Designing a nanobody against a putative pterin-4-alpha-carbinolamine dehydratase

The target is a putative pterin-4-alpha-carbinolamine dehydratase from Phycisphaerales.

Target sequence: MSTTPIKLADAQVSARLEEHPEWSRENHALTRTFVFVDFDQAFVFMSKVAEIAKQMNHHPDWQNRYNKLTINLTTHDVDGISELDFEMMQKIDALLDC

Starting nanobody binder, numbered sequentially along the chain: QVKLEESGGGLVQAGGSLRLSCAASGRTSGFLAVGWFRQTPGKERELVAAIYFVGGIPHYADSVKGRFTISRDNAKSTVYLQMNSLKPEDTAVYYCAAGYNSPDYDYWGPGTQVTVSS

Modelled complex:
């Protein structure tokens, strides 16, 4: 079933982010920078995120430099943040559940 | 907010064993590491052991390697420190800590006293 993503209002984004202090809103995207102990851990994590991206058919804008990974989540079809971005954020955070 | 609470400390004779537990409650996701630290009066806290959730490789201070084992039970949001062959110099307050990014630890438990008598 195909549903068109809907751009979330700024207030909706801000309210949702209150429960996720390690993520922020930057330039129409949800953003988090991860600092791993080394490149191996960063790359393993990226591989797990890649599986999420494939399953959702939704892909992050991200960059990696050695042990640092910055993930930006945005929905270009709506020029902003949609529910797809929050769904992906939650799946990414779940990779780090204790 | 997350709460960390240590248990399992106490008095034990040299050569004995203790198992410390660190239970996490509240918001327990998003951390890259959980570690055990110890502190004696007049000294800075020192890292004893850490477990990294990505890759899962534990790290140990040289002074405890081979005697202590860190492990976790994801189903219970609990991290353990098995301390074997305890020595009087292991006497300290032991703290559990969790961190969002290496090498920092953002949240700390109140600590549990471990006393090893000769």
């Amino acid at each position: 079933m195909s549903t068109t993503p809907i751009k979330l209002a700024d207030a909706q984004v801000s309210a949702r982010l209150e429960e996720h202090p390690e993520w922020s809103r930057e330039n129409h995207a949800l953003t988090r920078t991860f600092v791993f102990v080394d490149f191996d851990q960063a790359f393993v994590f990226m591989s797990k995120v890649a599986e999420i991206a494939k399953q959702m058919n939704h892909h992050p804008d991200w960059q990696n430099r050695y042990n640092k990974l910055t993930i930006n989540l945005t929905t270009h079809d709506v020029d902003g943040i949609s529910e797809l971005d929050f769904e992906m954020m939650q799946k990414i955070d779940a990779l780090l559940d204790c | 907010q997350v709460k960390l609470e240590e248990s399992g400390g106490g008095l034990v004779q040299a050569g004995g064993s203790l198992r410390l537990s660190c239970a996490a409650s509240g918001r327990t996701s998003g951390f890259l590491a959980v570690g055990w630290f110890r502190q004696t009066p007049g000294k800075e806290r020192e890292l004893v052991a850490a477990i990294y959730f990505v890759g899962g490789i534990p790290h140990y201070a040289d002074s405890v390697k081979g005697r202590f084992t860190i492990s976790r039970d994801n189903a219970k949001s609990t991290v353990y420190l098995q301390m074997n062959s305890l020595k009087p110099e292991d006497t300290a307050v032991y703290y559990c800590a969790a961190g969002y990014n290496s090498p920092d630890y953002d949240y700390w438990g109140p600590g549990t006293q471990v006393t090893v008598s000769s």

All structures and outcomes here are computed predictions, and none comes from an experiment.

Round 1. The binder's Phe53, in CDR2, rests against target Cys98. Is the Phe53Trp variant predicted to bind the target more strongly?

Prediction: No, it appears to bind far more weakly, so the starting sequence remains the working design. The variant cannot be placed reliably on the target. The larger indole ring may not fit beside the target's C-terminus.

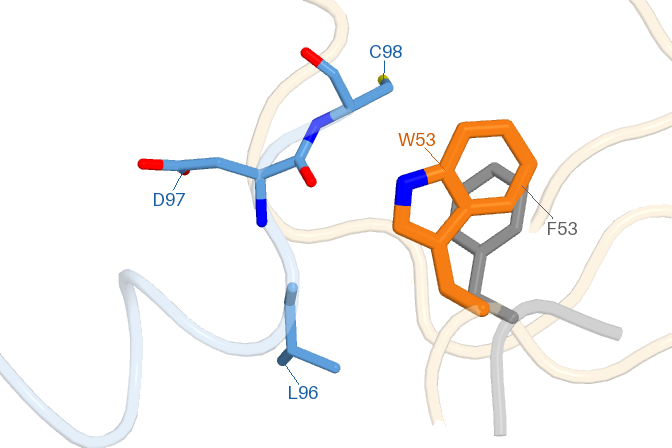
Phe53Trp, with the old side chain in gray, the new one in orange, and target Leu96, Asp97 and Cys98 in blue. These views use one predicted model apiece and draw its polar contacts as dashes; the description keeps to bonds found in a majority of the models.

Round 2. In CDR1, binder Phe31 only grazes target Leu96. Is the interaction likely to be reinforced by Phe31Pro?

Prediction: No, it is likely to be severely undermined, and no dependable bound structure emerges. Proline removes the aromatic ring, restricts the backbone and lacks an amide hydrogen, any of which could unsettle the loop.

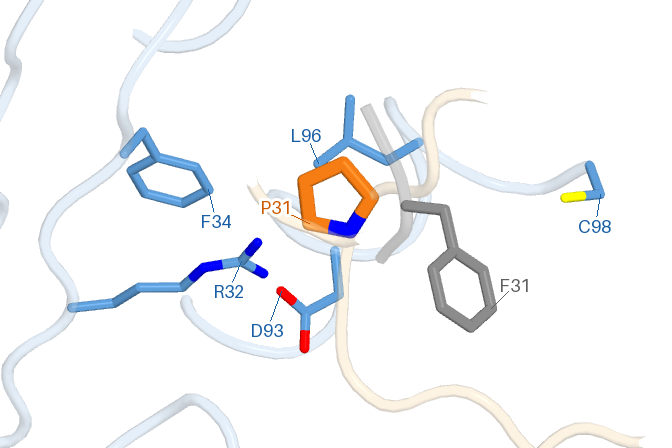
Phe31Pro laid onto the earlier design's pose, with target Arg32, Phe34, Asp93, Leu96 and Cys98.

Round 3. Binder Ser102, in CDR3, shares a backbone hydrogen bond with target Val35 and lies against target Phe36. Does binding rise after Ser102Arg?

Prediction: No, computed binding falls sharply. The new contacts are uncertain, but such a close approach between backbones probably leaves little room for a long, charged side chain.

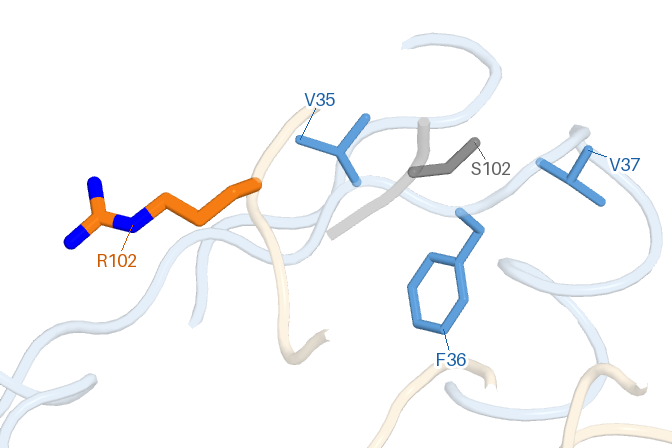
Ser102Arg laid onto the earlier design's pose, with target Val35, Phe36 and Val37.

Round 4. Phe31Leu puts an aliphatic side chain in place of the binder's ring at a position that brushes target Leu96. Is this variant predicted to bind more strongly?

Prediction: No, it appears to bind more weakly, with no trustworthy placement on the target. Leucine keeps an ordinary backbone and is hydrophobic, which suggests that the ring itself matters, perhaps in shaping CDR1.

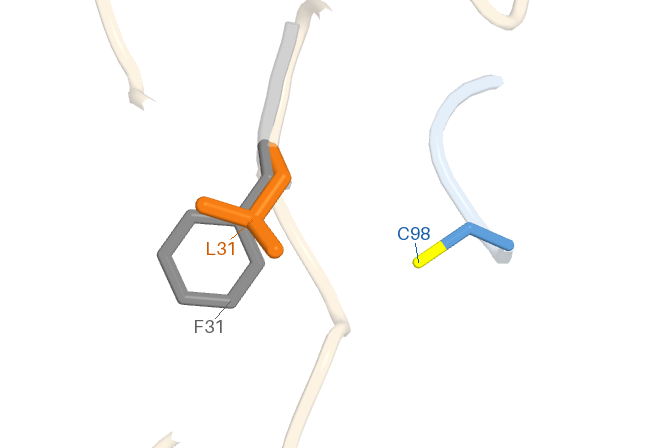
Phe31Leu beside target Cys98.

Round 5. The backbone of binder Gly30 hydrogen-bonds to target Arg32 and to the backbone of target Leu96. Is the interaction likely to be reinforced by Gly30Trp?

Prediction: No, it is likely undermined. Where the variant sits is unclear. Having no side chain may be what lets glycine bring CDR1 close enough for these bonds.

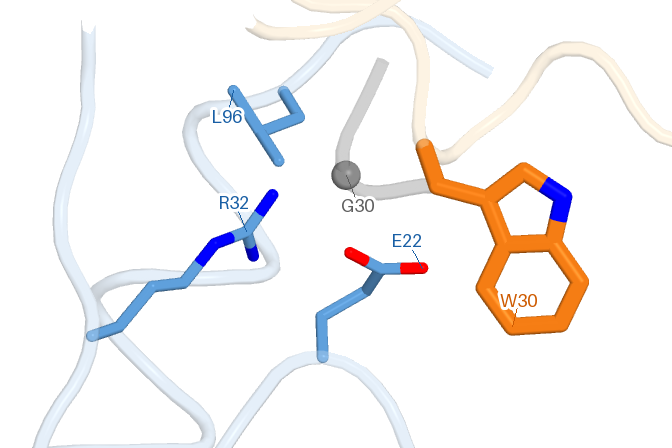
Gly30Trp with target Glu22, Arg32 and Leu96.

Round 6. Binder Leu32 nestles against the target's hydrophobic Phe36 and Leu96. Does binding rise after Leu32Phe?

Prediction: No, it is expected to fall steeply, and the complex cannot be modelled with confidence. Phenylalanine is also hydrophobic, so the likely difficulty is the size and shape of its rigid ring.

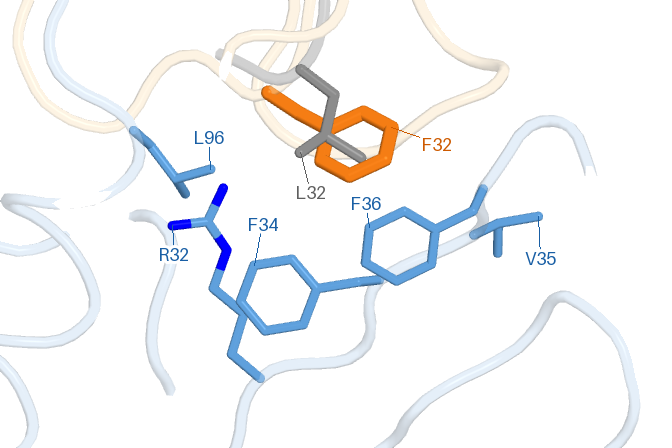
Leu32Phe with target Arg32, Phe34, Val35, Phe36 and Leu96.

Round 7. In CDR3, binder Asn101 contacts target Phe34 and Val35 and hydrogen-bonds to the latter's backbone. Is the Asn101Ser variant predicted to bind more strongly?

Prediction: No, it appears to bind much more weakly. No reliable structure shows the new contacts, though serine may be too short to reach the target strand as the asparagine amide does.

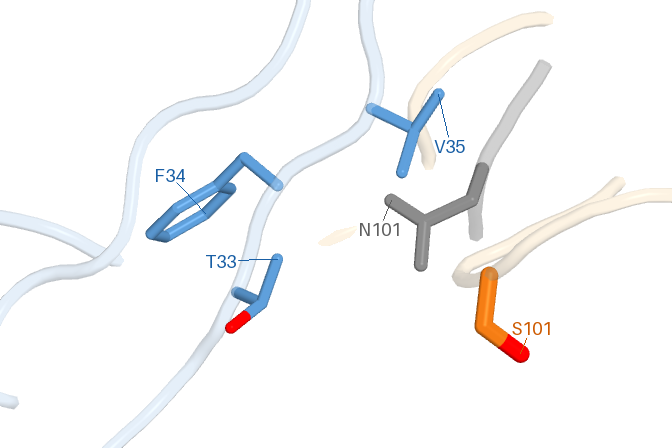
Asn101Ser laid onto the earlier design's pose, with target Thr33, Phe34 and Val35.

Round 8. Binder Gly56, in CDR2, has no consistent contact with the target. Is the interaction likely to be reinforced by Gly56Asp?

Prediction: Yes, it is likely to be greatly reinforced, and this variant becomes the working design. Asp56 makes no consistent contact either. Elsewhere, binder Phe31 gains a backbone hydrogen bond with target Leu96 and packing against Cys98, while binder Arg27 leaves target Pro21 and bonds to the backbone of Glu19. Local contacts do not explain the gain; replacing a flexible glycine may steady the loops indirectly.

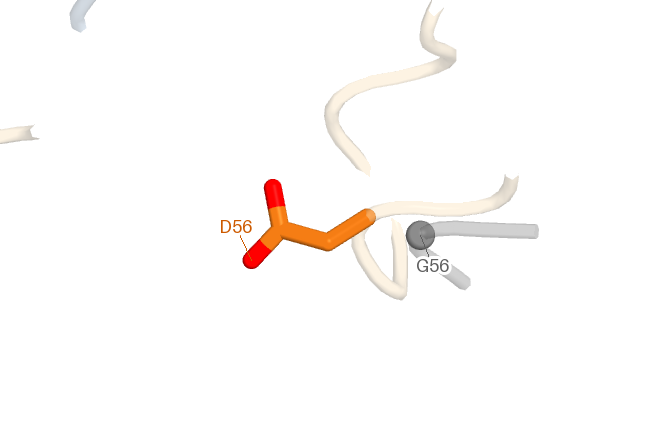
Gly56Asp, with no target residue near enough to be drawn.

Round 9. Binder Thr28 forms a backbone-to-backbone hydrogen bond with target Cys98. Does binding rise after Thr28Met?

Prediction: No, modelled binding falls, and Thr28 stays. Methionine lies against Cys98 without that bond. Binder Ser29 loses touch with target Asp97, and binder Gly30 and Phe31 lose their backbone bonds to target Leu96. The short, branched threonine probably helps align CDR1 with the target's tail.

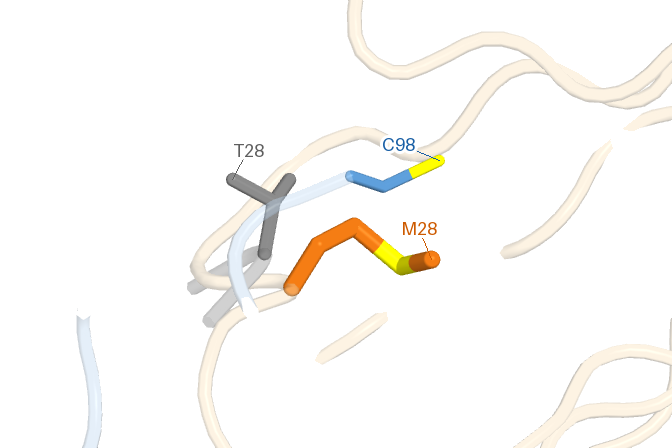
Thr28Met beside target Cys98.

Round 10. In the working design, Arg27 leans on target Glu19 and hydrogen-bonds to its backbone. Is the Arg27Thr variant predicted to bind more strongly?

Prediction: No, it appears to bind more weakly. Threonine hardly reaches Glu19. Binder Ser77 gains a bond to the backbone of target Cys98, but binder Thr28, Gly30 and Phe31 lose backbone bonds to the tail. A long, positive side chain may anchor CDR1 on this acidic surface.

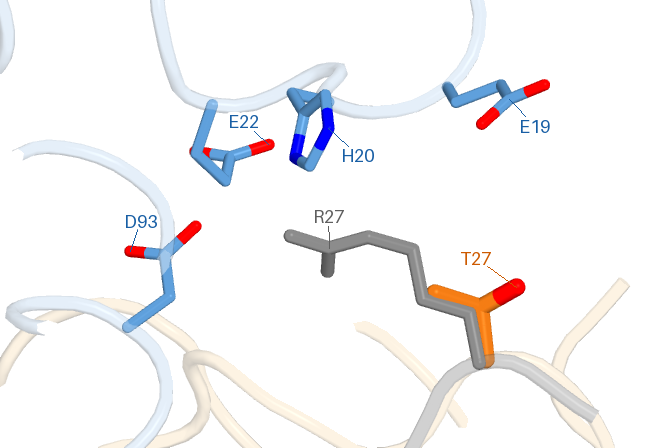
Arg27Thr with target Glu19, His20, Glu22 and Asp93.

Round 11. Binder Ile57, in CDR2, makes only glancing contact with target Gln41. Is the interaction likely to be reinforced by Ile57Arg?

Prediction: No, it is likely left about as it is, and the substitution is not kept. Arginine packs against Gln41 and forms a salt bridge with target Asp38. At the edge of the interface, that pairing may only repay the cost of shedding water and ordering a flexible side chain.

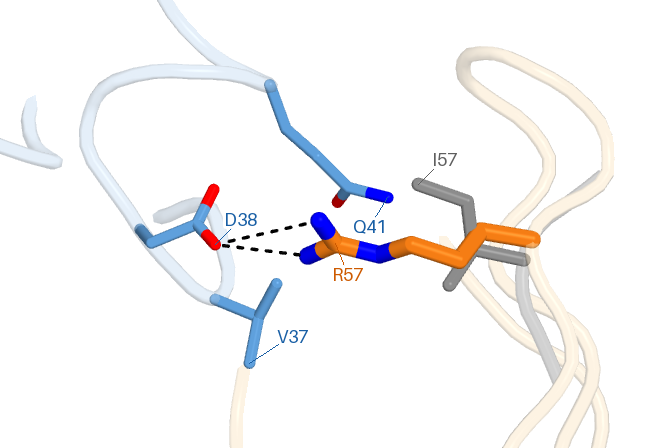
Ile57Arg with target Val37, Asp38 and Gln41.

Round 12. Binder Ser29 sits against target Asp97. Does binding rise after Ser29Thr?

Prediction: Yes, predicted binding rises, and Ser29Thr joins Gly56Asp in the working design. Threonine keeps the Asp97 contact and also reaches Asp93 and Ala94 on the target's last helix. Binder Asn74 gains a hydrogen bond to the backbone of target Asp97, although binder Tyr52 loses its packing against target Gln41. The added methyl group plausibly fills a small gap without displacing the loop.

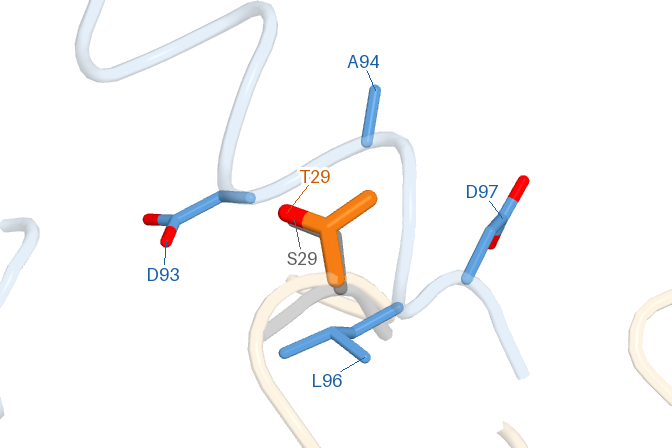
Ser29Thr with target Asp93, Ala94, Leu96 and Asp97.

Round 13. Binder Tyr100, in CDR3, lies over target Pro21 and Glu22, and its backbone hydrogen-bonds to target Arg32. Is the Tyr100Arg variant predicted to bind more strongly?

Prediction: No, it appears to bind more weakly. Arginine keeps the Arg32 bond and adds a salt bridge with Glu22, but gives up Pro21. Binder Tyr52 regains target Gln41, while binder Asn101 loses a bond to the backbone of target Thr33. The ring's packing seems to be worth more here than a new charge pair.

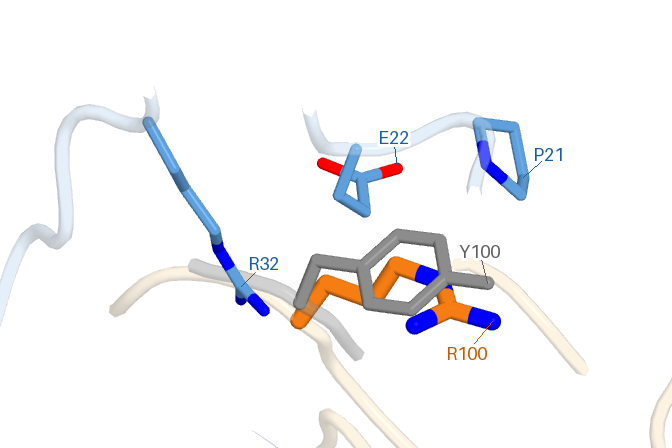
Tyr100Arg with target Pro21, Glu22 and Arg32.

Round 14. Binder Asn101 now hydrogen-bonds to the backbone of target Thr33 and Val35 and packs against Phe34 and Val35. Is the interaction likely to be reinforced by Asn101Val?

Prediction: No, it is likely to be badly undermined. Valine merely skims Thr33, and binder Thr29, Phe31 and Phe53 lose contacts near the target's C-terminus. New packing by other residues against target Phe34, Val35 and Val37 does not compensate. The strand's exposed backbone probably needs a hydrogen-bonding partner, which valine's side chain cannot be.

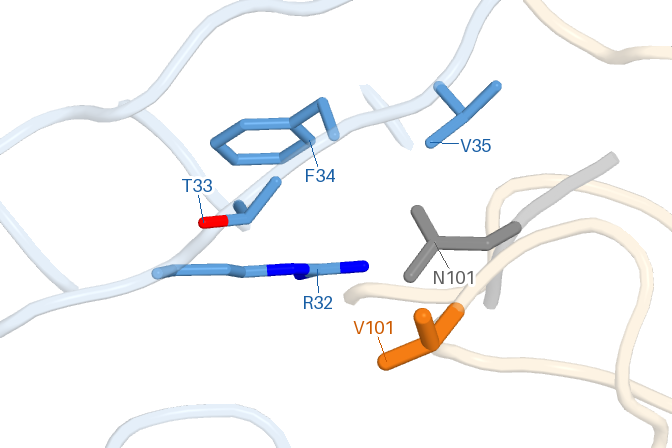
Asn101Val with target Arg32, Thr33, Phe34 and Val35.

Round 15. Binder Arg27 now forms salt bridges with target Glu22 and Asp93, packs against and hydrogen-bonds to His20, and bonds to the Glu19 backbone. Is the Arg27Lys variant predicted to bind more strongly?

Prediction: No, it appears comparable, so arginine stays. Lysine rests against target Glu19 and His20 and keeps the Glu22 salt bridge, while binder Tyr52 regains target Gln41. Set beside the threonine result, this suggests that length and positive charge matter more than arginine's particular hydrogen bonds.

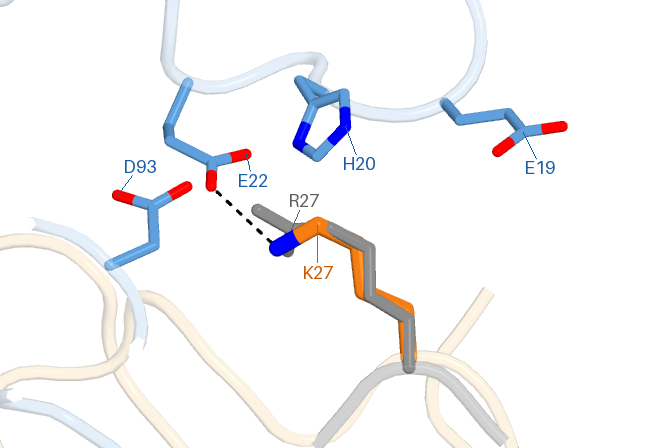
Arg27Lys with target Glu19, His20, Glu22 and Asp93.

Round 16. Through its backbone, binder Gly30 now hydrogen-bonds to target Arg32, Asp93 and Leu96. Does binding rise after Gly30Met?

Prediction: No, computed binding drops greatly. Methionine touches target Glu22 and keeps the Arg32 bond, but the bonds to Asp93 and Leu96 disappear. Binder Arg27 loses its hydrogen bond to target His20 and its bridge to Asp93, and binder Thr28 loses its bond to target Cys98. As with tryptophan, a bulky side chain probably pushes CDR1 out of place.

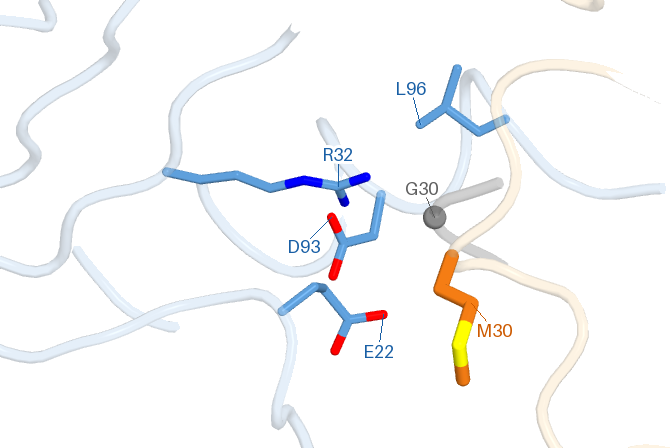
Gly30Met with target Glu22, Arg32, Asp93 and Leu96.

Round 17. With Gly56Asp and Ser29Thr in place, binder Phe31 shares a backbone bond with target Leu96 and rests on Cys98. Is the Phe31Leu variant predicted to bind more strongly in this setting?

Prediction: No, it appears to bind far more weakly. Leucine keeps the backbone bond but not the packing against Cys98. Although binder Asn74 gains a bond to that residue's backbone, binder Arg27, Leu32 and Asn101 lose contacts with target His20, Leu96 and Phe34, respectively. Such scattered losses support the idea that the ring organizes the surrounding loops.

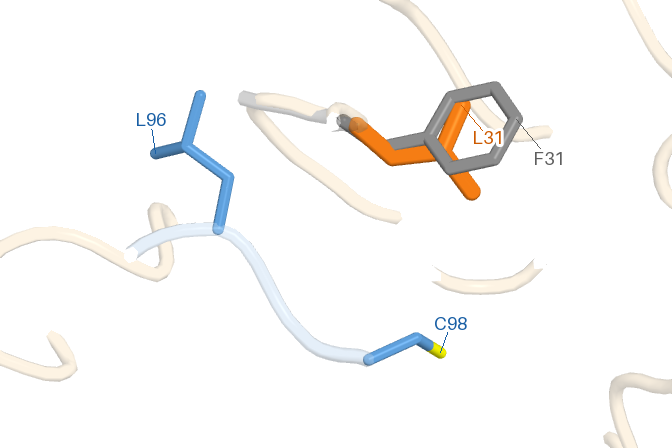
Phe31Leu with target Leu96 and Cys98.

Round 18. Binder Asn101 bonds to the backbone of target Thr33 and Val35 and lies against Phe34 and Val35. Is the interaction likely to be reinforced by Asn101Ser in the present working design?

Prediction: No, it is likely undermined. Serine only brushes Thr33 and Val35, and binder Ser102 trades its backbone bond with target Val35 for simple packing. Binder Leu32 and Ile57 gain contacts while Thr29 and Phe53 lose some. Since both serine and valine fall short, the position seems to need polarity and reach together.

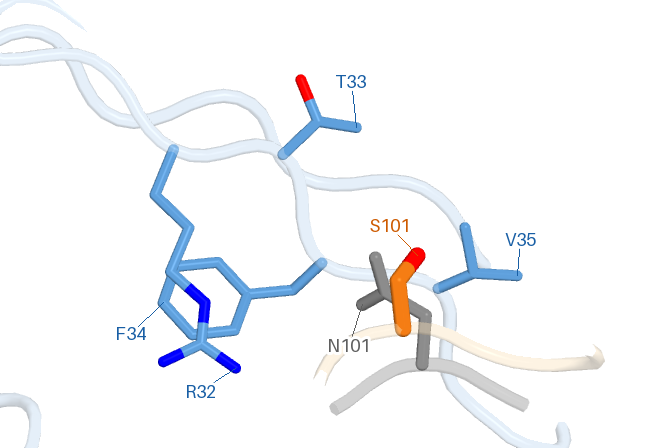
Asn101Ser with target Arg32, Thr33, Phe34 and Val35.

Round 19. Binder Gly55, in CDR2, makes no lasting contact with the target. Does binding rise after Gly55Asn?

Prediction: Yes, it is expected to rise, and the substitution enters the working design. Asparagine lightly touches Gln41 and Val44 on a target helix. Binder Tyr52 regains its packing against Gln41, and the backbone of binder Val54 gains a hydrogen bond to target Lys48. The benefit may come mostly from settling these neighbors against the helix.

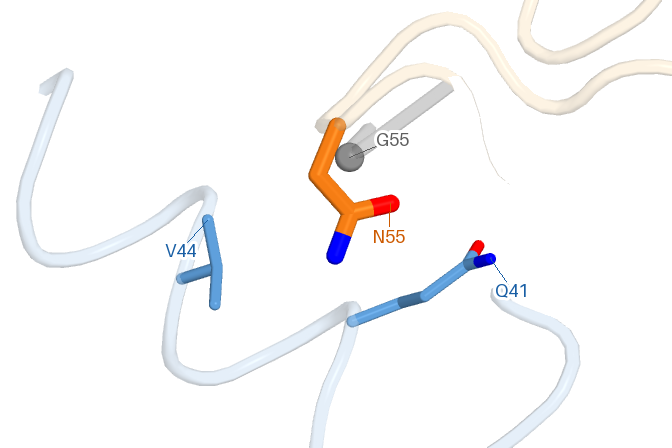
Gly55Asn with target Gln41 and Val44.

The best design overall carries Ser29Thr, Gly55Asn and Gly56Asp. It is predicted to bind far more strongly than the starting nanobody, and its interface is modelled with confidence.

Final sequence: QVKLEESGGGLVQAGGSLRLSCAASGRTTGFLAVGWFRQTPGKERELVAAIYFVNDIPHYADSVKGRFTISRDNAKSTVYLQMNSLKPEDTAVYYCAAGYNSPDYDYWGPGTQVTVSS

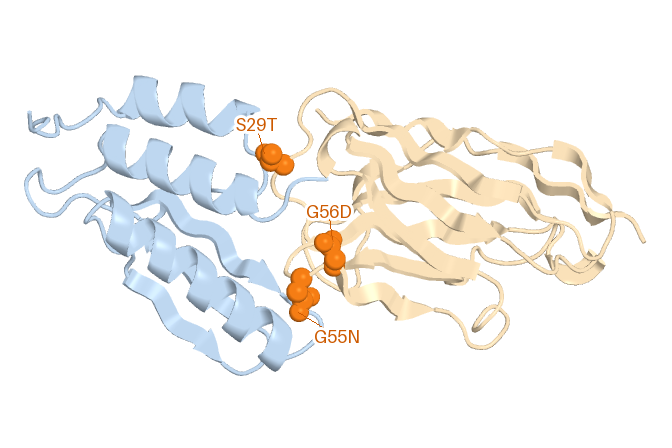
The whole final complex, with the target in pale blue, the binder in pale orange, and the side chains of Ser29Thr, Gly55Asn and Gly56Asp as orange spheres.

The predictions favor a CDR1 that runs closely along the target's C-terminal residues, Asp93 to Cys98, held largely by backbone hydrogen bonds. In the binder, this calls for a long, positive side chain at 27 near target Glu22, threonine at 28 and 29, glycine at 30, phenylalanine at 31 and leucine at 32. In CDR3, they favor tyrosine at 100 against target Glu22, an asparagine amide at 101 for the backbone of target Thr33 and Val35, and a small serine at 102. In CDR2, they favor phenylalanine at 53 against the target's tail, with asparagine and aspartate replacing the glycines at 55 and 56. Binder Tyr52 and Val54 pack against the helix bearing target Gln41, and framework Arg72 and Asn74 bond to target Asp97, though alternatives at these positions are untested.

The predictions argue against adding bulk at binder positions 28, 30, 32, 53 and 102, removing the rings at 31 and 100, or shortening the side chains at 27 and 101. They also give no reward for a new salt bridge from position 57 or 100, favoring instead modest changes that preserve the close fit between the two backbones.